User: This minibinder is meant for a phasin domain-containing protein from Rhodobacterales. How does it sit on the target?

Target: MTKQTQNFDTILRDAMNAFPVNTEAFEDTFKRNAELTEKLSDIVTDAAGRSTELSTDFTRKTLERMGDLTKSKSEPADYAQGVADFSSAQAQAAFDMMNSFAEIAKETQKATVDAMMDAGRAHGTQAAQTAKKTTQRATKTANDAAKATASAA

Starting design: SYRRVLRELRREARRLRRRVARSGSPFLSMLLIRAEALLDVAEEDPDDPEAAFGALFTLARIANQ

A model of the two together, with the target as the first chain:
């Protein structure tokens, strides 16, 4: 048991003392949280695997293009053409990869919202509010990360 | 009291945020976002403890990773 696990045991006891919840409601909340957690794990693992495949494919193709670019050529103009071809192919590959990442993000967002909405059918307004708050926080986190990256540059 | 419980959960979420960021785990990041959203809901609806318990269970799972 970690120190933080001991803290959560204390907080759990305090929460149970603060609320007159019956055992059935507590067990239902626990089960729903565990089920949602498992579904979110599956969604994120799928997205991570697909993202890793895209990144690997992009890197492999980039290395192949760099290898082609460095081959000996007969005339100086062939070197200029090689740079132009590399730049064009690299731009297209980057654009295709960005589109593929955007699709993964869109599908992941949809799956996440669907998982939250499925949980909400059992609980109504609270689950809908949770889905809304989750989307808002995810958007804020992404924006904060983009600002931090921009400032570091 | 209810407000004390929420303050302690916010404190634990803040402590876990640094650990989650260092982990680089998208799964733990998603769980933390969900837990913080549940705390937002719990603060707005103090009569229904479900959101607070949901946040507690989610944060405990993050801490056990």
């Amino acid at each position: 048991m970690t120190k933080q696990t001991q803290n959560f045991d204390t907080i759990l006891r305090d929460a149970m003392n603060a609320f007159p919840v019956n055992t059935e409601a507590f067990e239902d909340t626990f089960k729903r949280n565990a089920e949602l957690t498992e579904k979110l794990s599956d969604i994120v693992t799928d997205a991570a695997g697909r993202s890793t495949e895209l990144s690997t494919d992009f890197t492999r193709k980039t290395l192949e293009r760099m290898g082609d670019l460095t081959k000996s050529k007969s005339e100086p103009a062939d070197y200029a053409q090689g740079v132009a071809d590399f730049s064009s192919a690299q731009a297209q590959a980057a654009f295709d990869m960005m589109n593929s990442f955007a699709e993964i993000a869109k599908e992941t967002q949809k799956a996440t919202v669907d998982a939250m909405m499925d949980a909400g059918r059992a609980h109504g307004t609270q689950a809908a509010q949770t889905a809304k708050k989750t989307t808002q926080r995810a958007t804020k986190t992404a924006n904060d990360a983009a600002k931090a990256t921009a400032s570091a540059a | 009291s209810y407000r004390r419980v929420l303050r302690e959960l916010r404190r634990e979420a803040r402590r876990l945020r640094r650990r989650v960021a260092r982990s680089g785990s998208p799964f733990l990041s998603m769980l933390l976002i969900r837990a913080e959203a549940l705390l937002d809901v719990a603060e707005e609806d103090p009569d229904d403890p479900e959101a607070a318990f949901g946040a507690l269970f989610t944060l405990a799972r993050i801490a056990n990773q």

Model: It has no reliable predicted placement. Every structure and binding effect here is computed rather than measured. Each step mutates the binder's current lead, initially this design.

User: What does Arg34Tyr do, in binder helix 2?

Model: Without a placement, Arg34 has no known partners. The mutation is predicted to improve binding, and this variant becomes the current lead. Tyr34 lies against target Leu36 and Met116, whose nonpolar side chains probably suit a ring better than a charge.

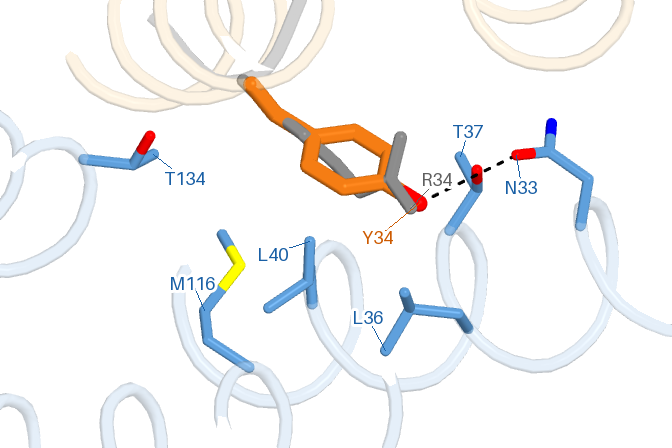
Arg34Tyr near target Leu36 and Met116, with the old side chain gray, the new one orange and target residues blue. These views use one predicted model apiece and draw its polar contacts as dashes; only those that persist from model to model count as bonds in the text.

User: And Met30Lys, also in helix 2?

Model: Met30 touches target Leu40, Val44 and Ala138. Predicted affinity is about the same, so the lead stays. Lys30 keeps only Val44, suggesting that methionine's other contacts add little.

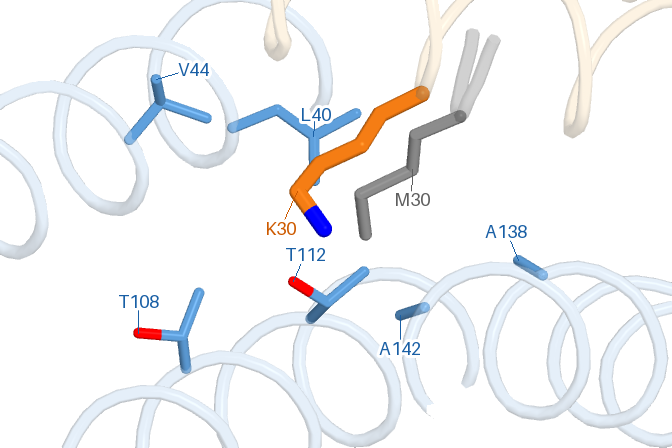
Met30Lys near target Leu40, Val44 and Ala138.

User: What about Arg19Lys, in helix 1?

Model: Arg19 grazes target Gln4. The variant is predicted to bind about as well and is not kept. Lys19 has no lasting partner, and swapping positive residues at the fringe probably matters little.

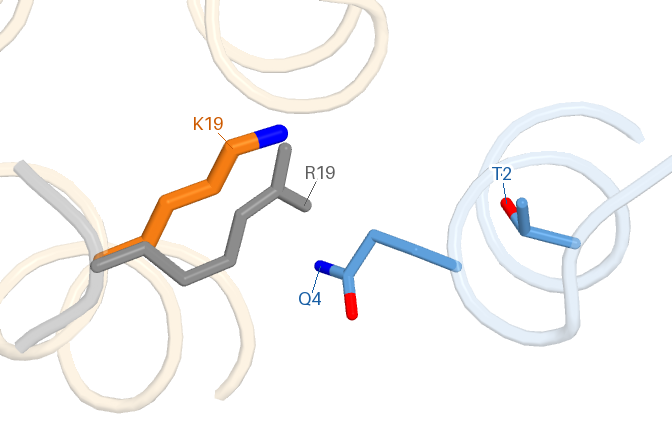
Arg19Lys near target Thr2 and Gln4.

User: How does Leu59His fare, in helix 3?

Model: Leu59 rests on target Phe8. Histidine is expected to reduce affinity sharply and is discarded. The binder's placement becomes uncertain, perhaps because a polar ring replaces leucine's greasy contact poorly.

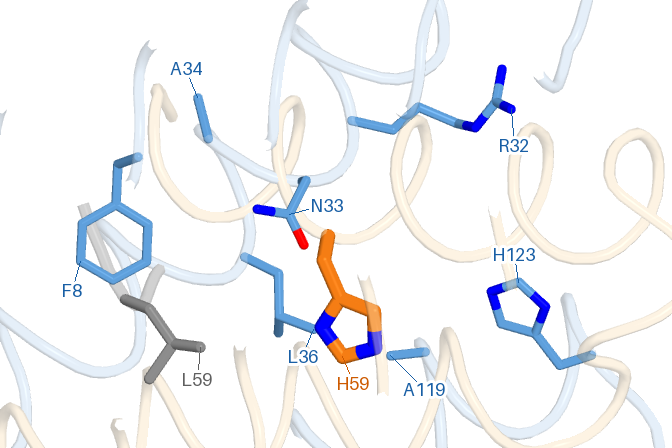
Leu59His overlaid on the lead's pose, near target Phe8.

User: And Leu59Phe with Arg61Val?

Model: Leu59 meets target Phe8, while Arg61, also in helix 3, meets target Thr37. The pair is predicted to bind worse and is dropped. No dependable pose emerges. Leucine's shape or arginine's reach may matter, but the effects cannot be separated.

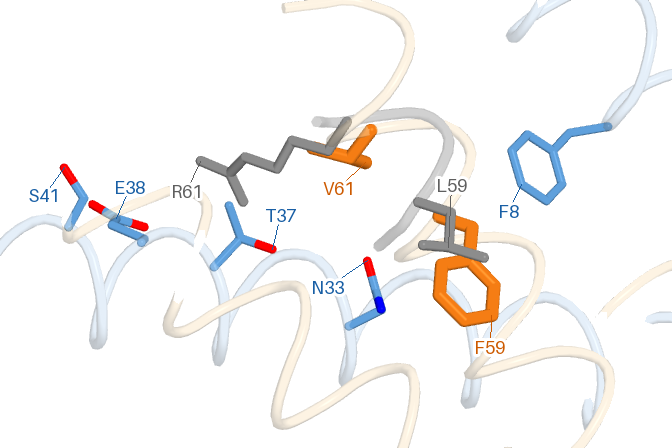
Leu59Phe and Arg61Val near target Phe8 and Thr37.

User: What about Pro49Val, Ala51Arg and Phe57Trp, all in helix 3?

Model: On the target, Pro49 touches Phe19, Ala51 brushes His123, and Phe57 lies against Phe26, Phe30 and Asn33. Predicted affinity is much lower, so the lead stands. With placement unresolved, no single mutation can be blamed.

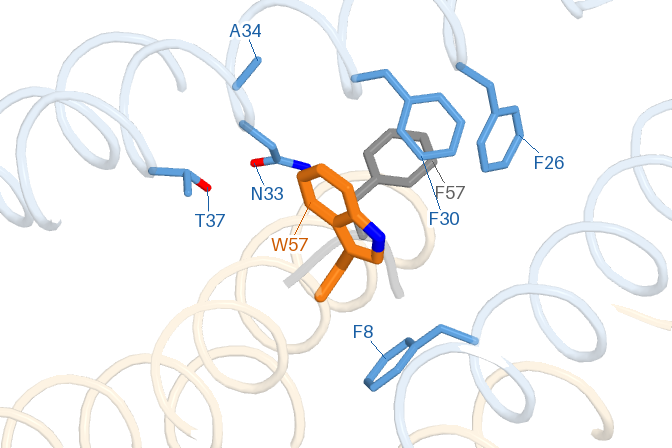
Phe57Trp near target Phe26, Phe30 and Asn33.

User: What does Ile33Val do, in helix 2?

Model: Ile33 contacts target Thr134 and Arg137. Valine is expected to leave affinity roughly unchanged and is not adopted. It only skims Thr134, while binder Tyr34 picks up target Ala119. Isoleucine's extra carbon seems dispensable.

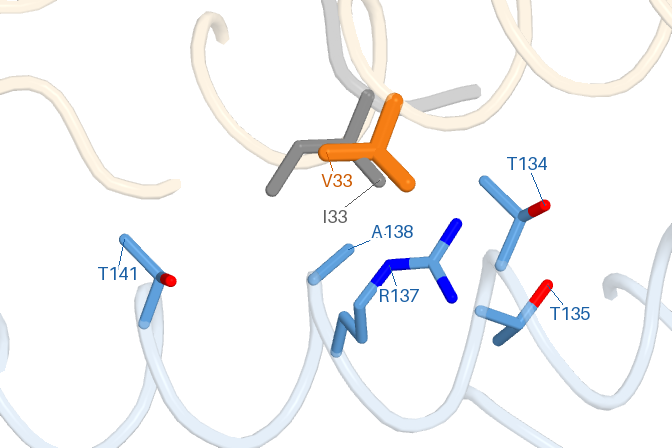
Ile33Val near target Thr134 and Arg137.

User: And Glu12Gln, in helix 1?

Model: Glu12 hydrogen-bonds to target Gln4 and Asn7 and leans on Phe8. Predicted affinity hardly moves, and glutamate stays. Gln12 retains only the Phe8 contact, so those bonds may be worth little, as is common where water competes.

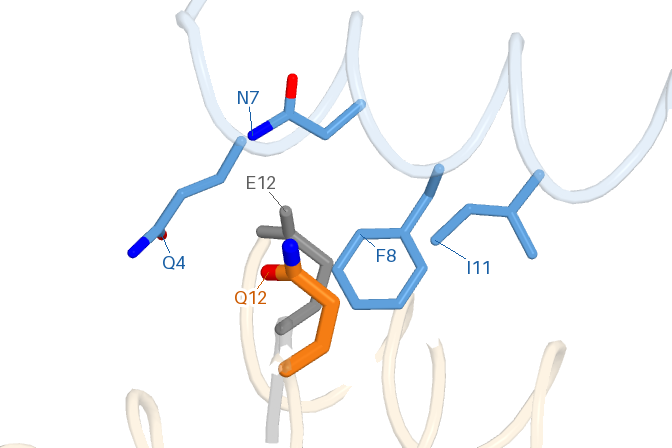
Glu12Gln near target Gln4, Asn7 and Phe8.

User: What about Pro49Leu?

Model: Pro49 sits against target Phe19. Leucine is predicted to impair binding severely and is rejected. The pose becomes unreliable. Proline's compact, rigid ring may set the start of helix 3, which could also bear on the variant containing Val49.

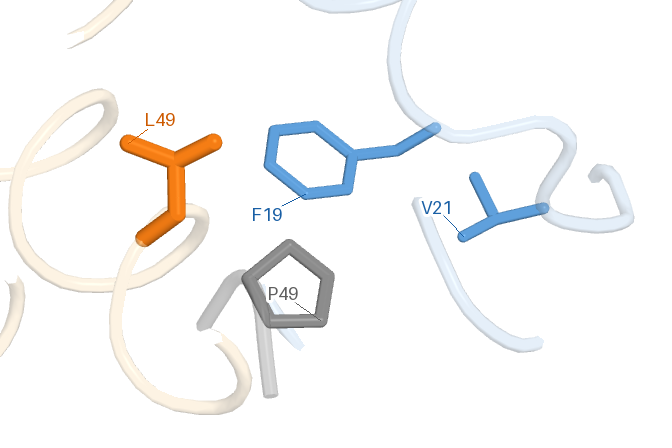
Pro49Leu overlaid on the lead's pose, near target Phe19 and Val21.

User: How does Tyr34Ile fare?

Model: Tyr34 contacts target Leu36 and Met116. The variant is predicted to bind worse, so tyrosine remains. As with arginine here, there is no trustworthy placement. Being nonpolar seems insufficient, and the ring's size or flatness probably counts.

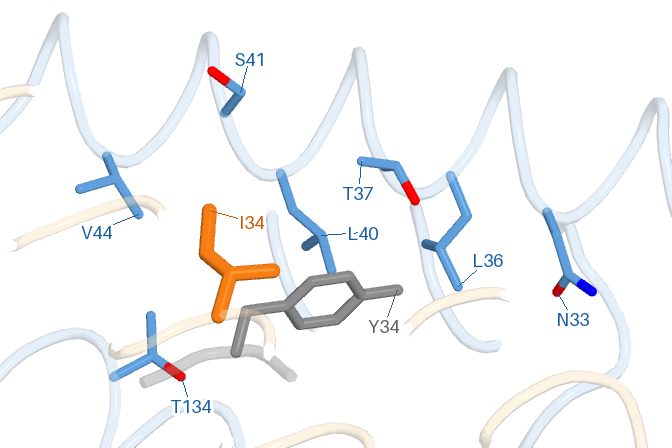
Tyr34Ile near target Leu36, Thr37 and Leu40.

User: And Gly54Asn, in helix 3?

Model: Gly54 hydrogen-bonds through its backbone to target Asn33. The mutation is expected to enhance affinity and joins the lead. Asn54 keeps that bond and adds a side-chain bond to the same residue. The paired amides may help, as may replacing a flexible glycine within a helix.

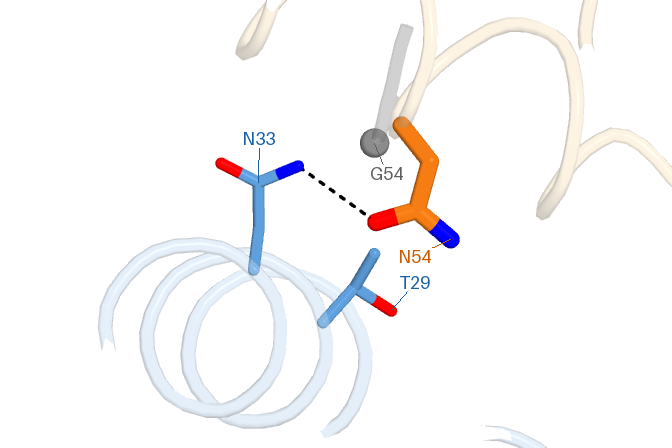
Gly54Asn near target Thr29 and Asn33.

User: What does Ile33Leu do?

Model: Ile33 still touches target Thr134 and Arg137. Predicted affinity is similar, and the lead is unchanged. Leu33 finds no consistent partner, and binder Asp48 loses its hydrogen bond to target His123. As with valine, nonpolar packing here looks unimportant.

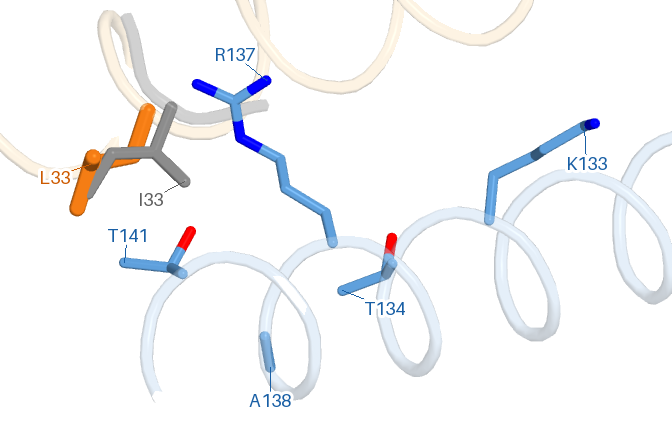
Ile33Leu near target Thr134 and Arg137.

User: What about Phe57Asn?

Model: Phe57 nestles among target Phe26, Thr29, Phe30 and Asn33. The variant is predicted to bind far worse and is set aside. Asn57 touches Phe30 and hydrogen-bonds to Asn33, but gives up Phe26 and Thr29. Binder Asn54 loses its side-chain bond, and binder Arg10 and Arg17 approach the like-charged target Arg137. A small amide probably cannot fill this aromatic patch.

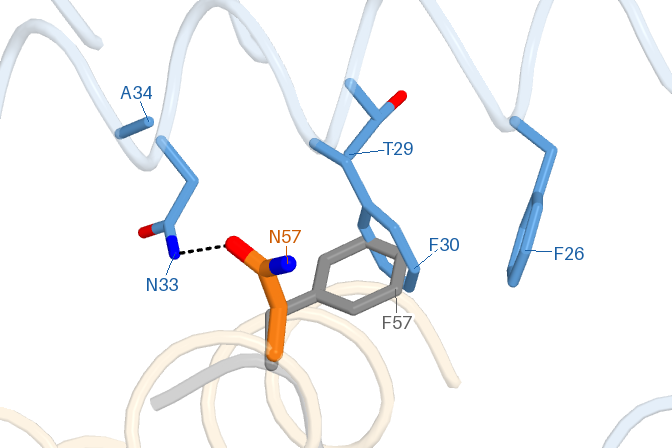
Phe57Asn near target Phe26, Thr29, Phe30 and Asn33.

User: And Val5Trp in helix 1, with Phe27Tyr and Ile33Trp in helix 2?

Model: On the target, Val5 touches Asp14 and Ala15, Phe27 covers Leu40, Ser41 and Val44, and Ile33 meets Thr134 and Arg137. Together the mutations are expected to reduce affinity, and none is kept. Trp5 and Tyr27 gain hydrogen bonds to the target backbone at Ile11 and Thr37 respectively, and Trp33 rests on Arg137. However, binder Pro49 leaves target Phe19 and binder Phe53 leaves target Met16. The added bulk may shift helix 3.

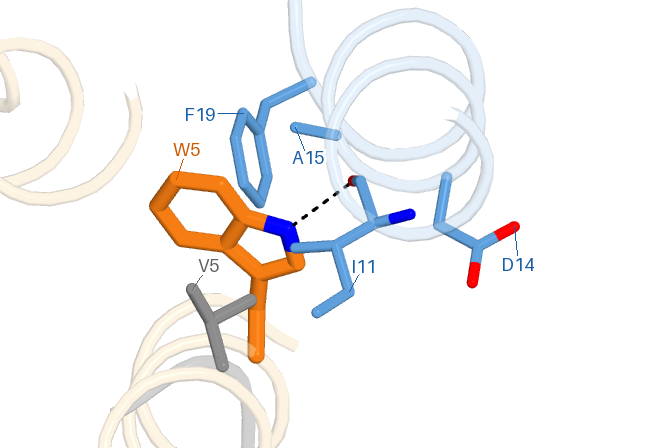
Val5Trp near target Ile11, Asp14, Ala15 and Phe19.

User: How do Leu38Thr in helix 2 and Phe53Ile in helix 3 fare?

Model: Leu38 grazes target Thr130, while Phe53 contacts target Leu12, Ala15, Met16, Val21 and Phe26. Predicted affinity is higher, making this the current lead. Thr38 brushes target Thr134, Ile53 meets target Phe19, Phe26 and Thr29, and binder Phe57 reaches target Leu12. Repacking may help, but the contacts offer no clear explanation, and neither mutation is isolated.

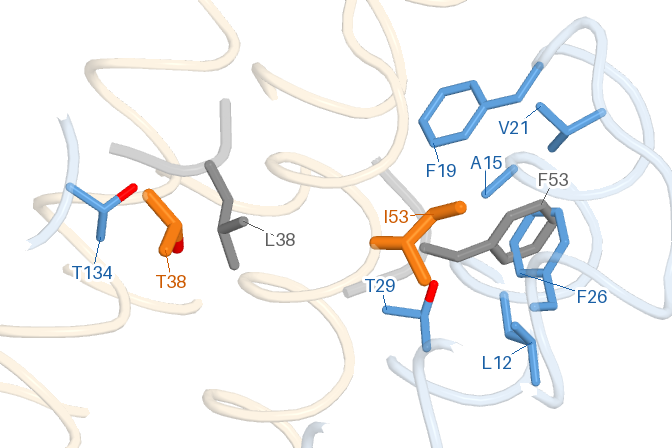
Leu38Thr and Phe53Ile near target Phe19, Phe26, Thr29 and Thr134.

User: What about Met30Leu, Ile33Asp and Ile53Tyr?

Model: On the target, Met30 now touches Leu40 and Val44, Ile33 touches Ala138 and Thr141, and Ile53 touches Phe19, Phe26 and Thr29. The combination is predicted to improve binding and becomes the lead. Leu30 keeps Leu40. Asp33 hydrogen-bonds to Thr141 and lies against Arg137, whose charge may suit it. Tyr53 contacts Leu12, Ala15, Phe19, Val21 and Phe26, and hydrogen-bonds to the backbone of Ala15 and Phe19. Its ring and hydroxyl both plausibly help, though the credit cannot be divided.

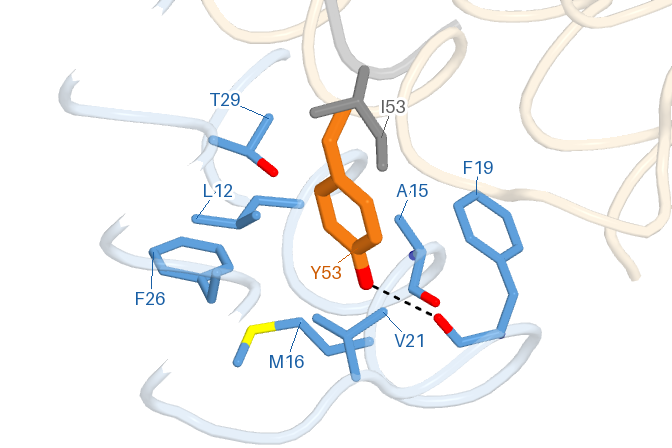
Ile53Tyr near target Leu12, Ala15, Phe19, Val21 and Phe26.

User: Which design is best overall?

Model: That one, carrying Met30Leu, Ile33Asp, Arg34Tyr, Leu38Thr, Phe53Tyr and Gly54Asn. It is predicted to bind far better than the start, with a confidently modelled interface.

Final design: SYRRVLRELRREARRLRRRVARSGSPFLSLLLDYAEATLDVAEEDPDDPEAAYNALFTLARIANQ

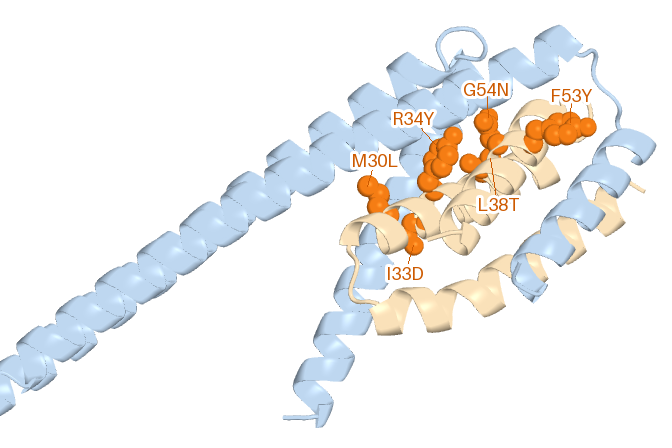
The final complex, with the target pale blue, the binder pale orange and side chains that differ from the start as orange spheres.

User: What does this target want from a binder?

Model: The predictions favor nonpolar side chains of particular shapes. Binder Tyr34 covers target Leu36 and Met116. In helix 3, the favored residues are Pro49 against target Phe19, Phe57 against target Phe26 and Phe30, and Leu59 against target Phe8. Tyrosine suits binder position 53, though its support comes from a combined step.

Polar groups complete the modelled interface. Asparagine is favored over glycine at binder position 54, although only its backbone bond to target Asn33 persists in the final model. Binder Arg61 hydrogen-bonds to target Asn33 and Thr37. Binder Glu36 and Asp40 form salt bridges with target Arg137, as binder Glu44 does with target Lys133, but these acids are untested individually.

Binder positions 12, 19, 30 and 33 tolerate the single mutations tried. The predictions argue against polar replacements at 57 or 59, losing the ring at 34, replacing the proline at 49, and enlarging 5, 27 and 33 together.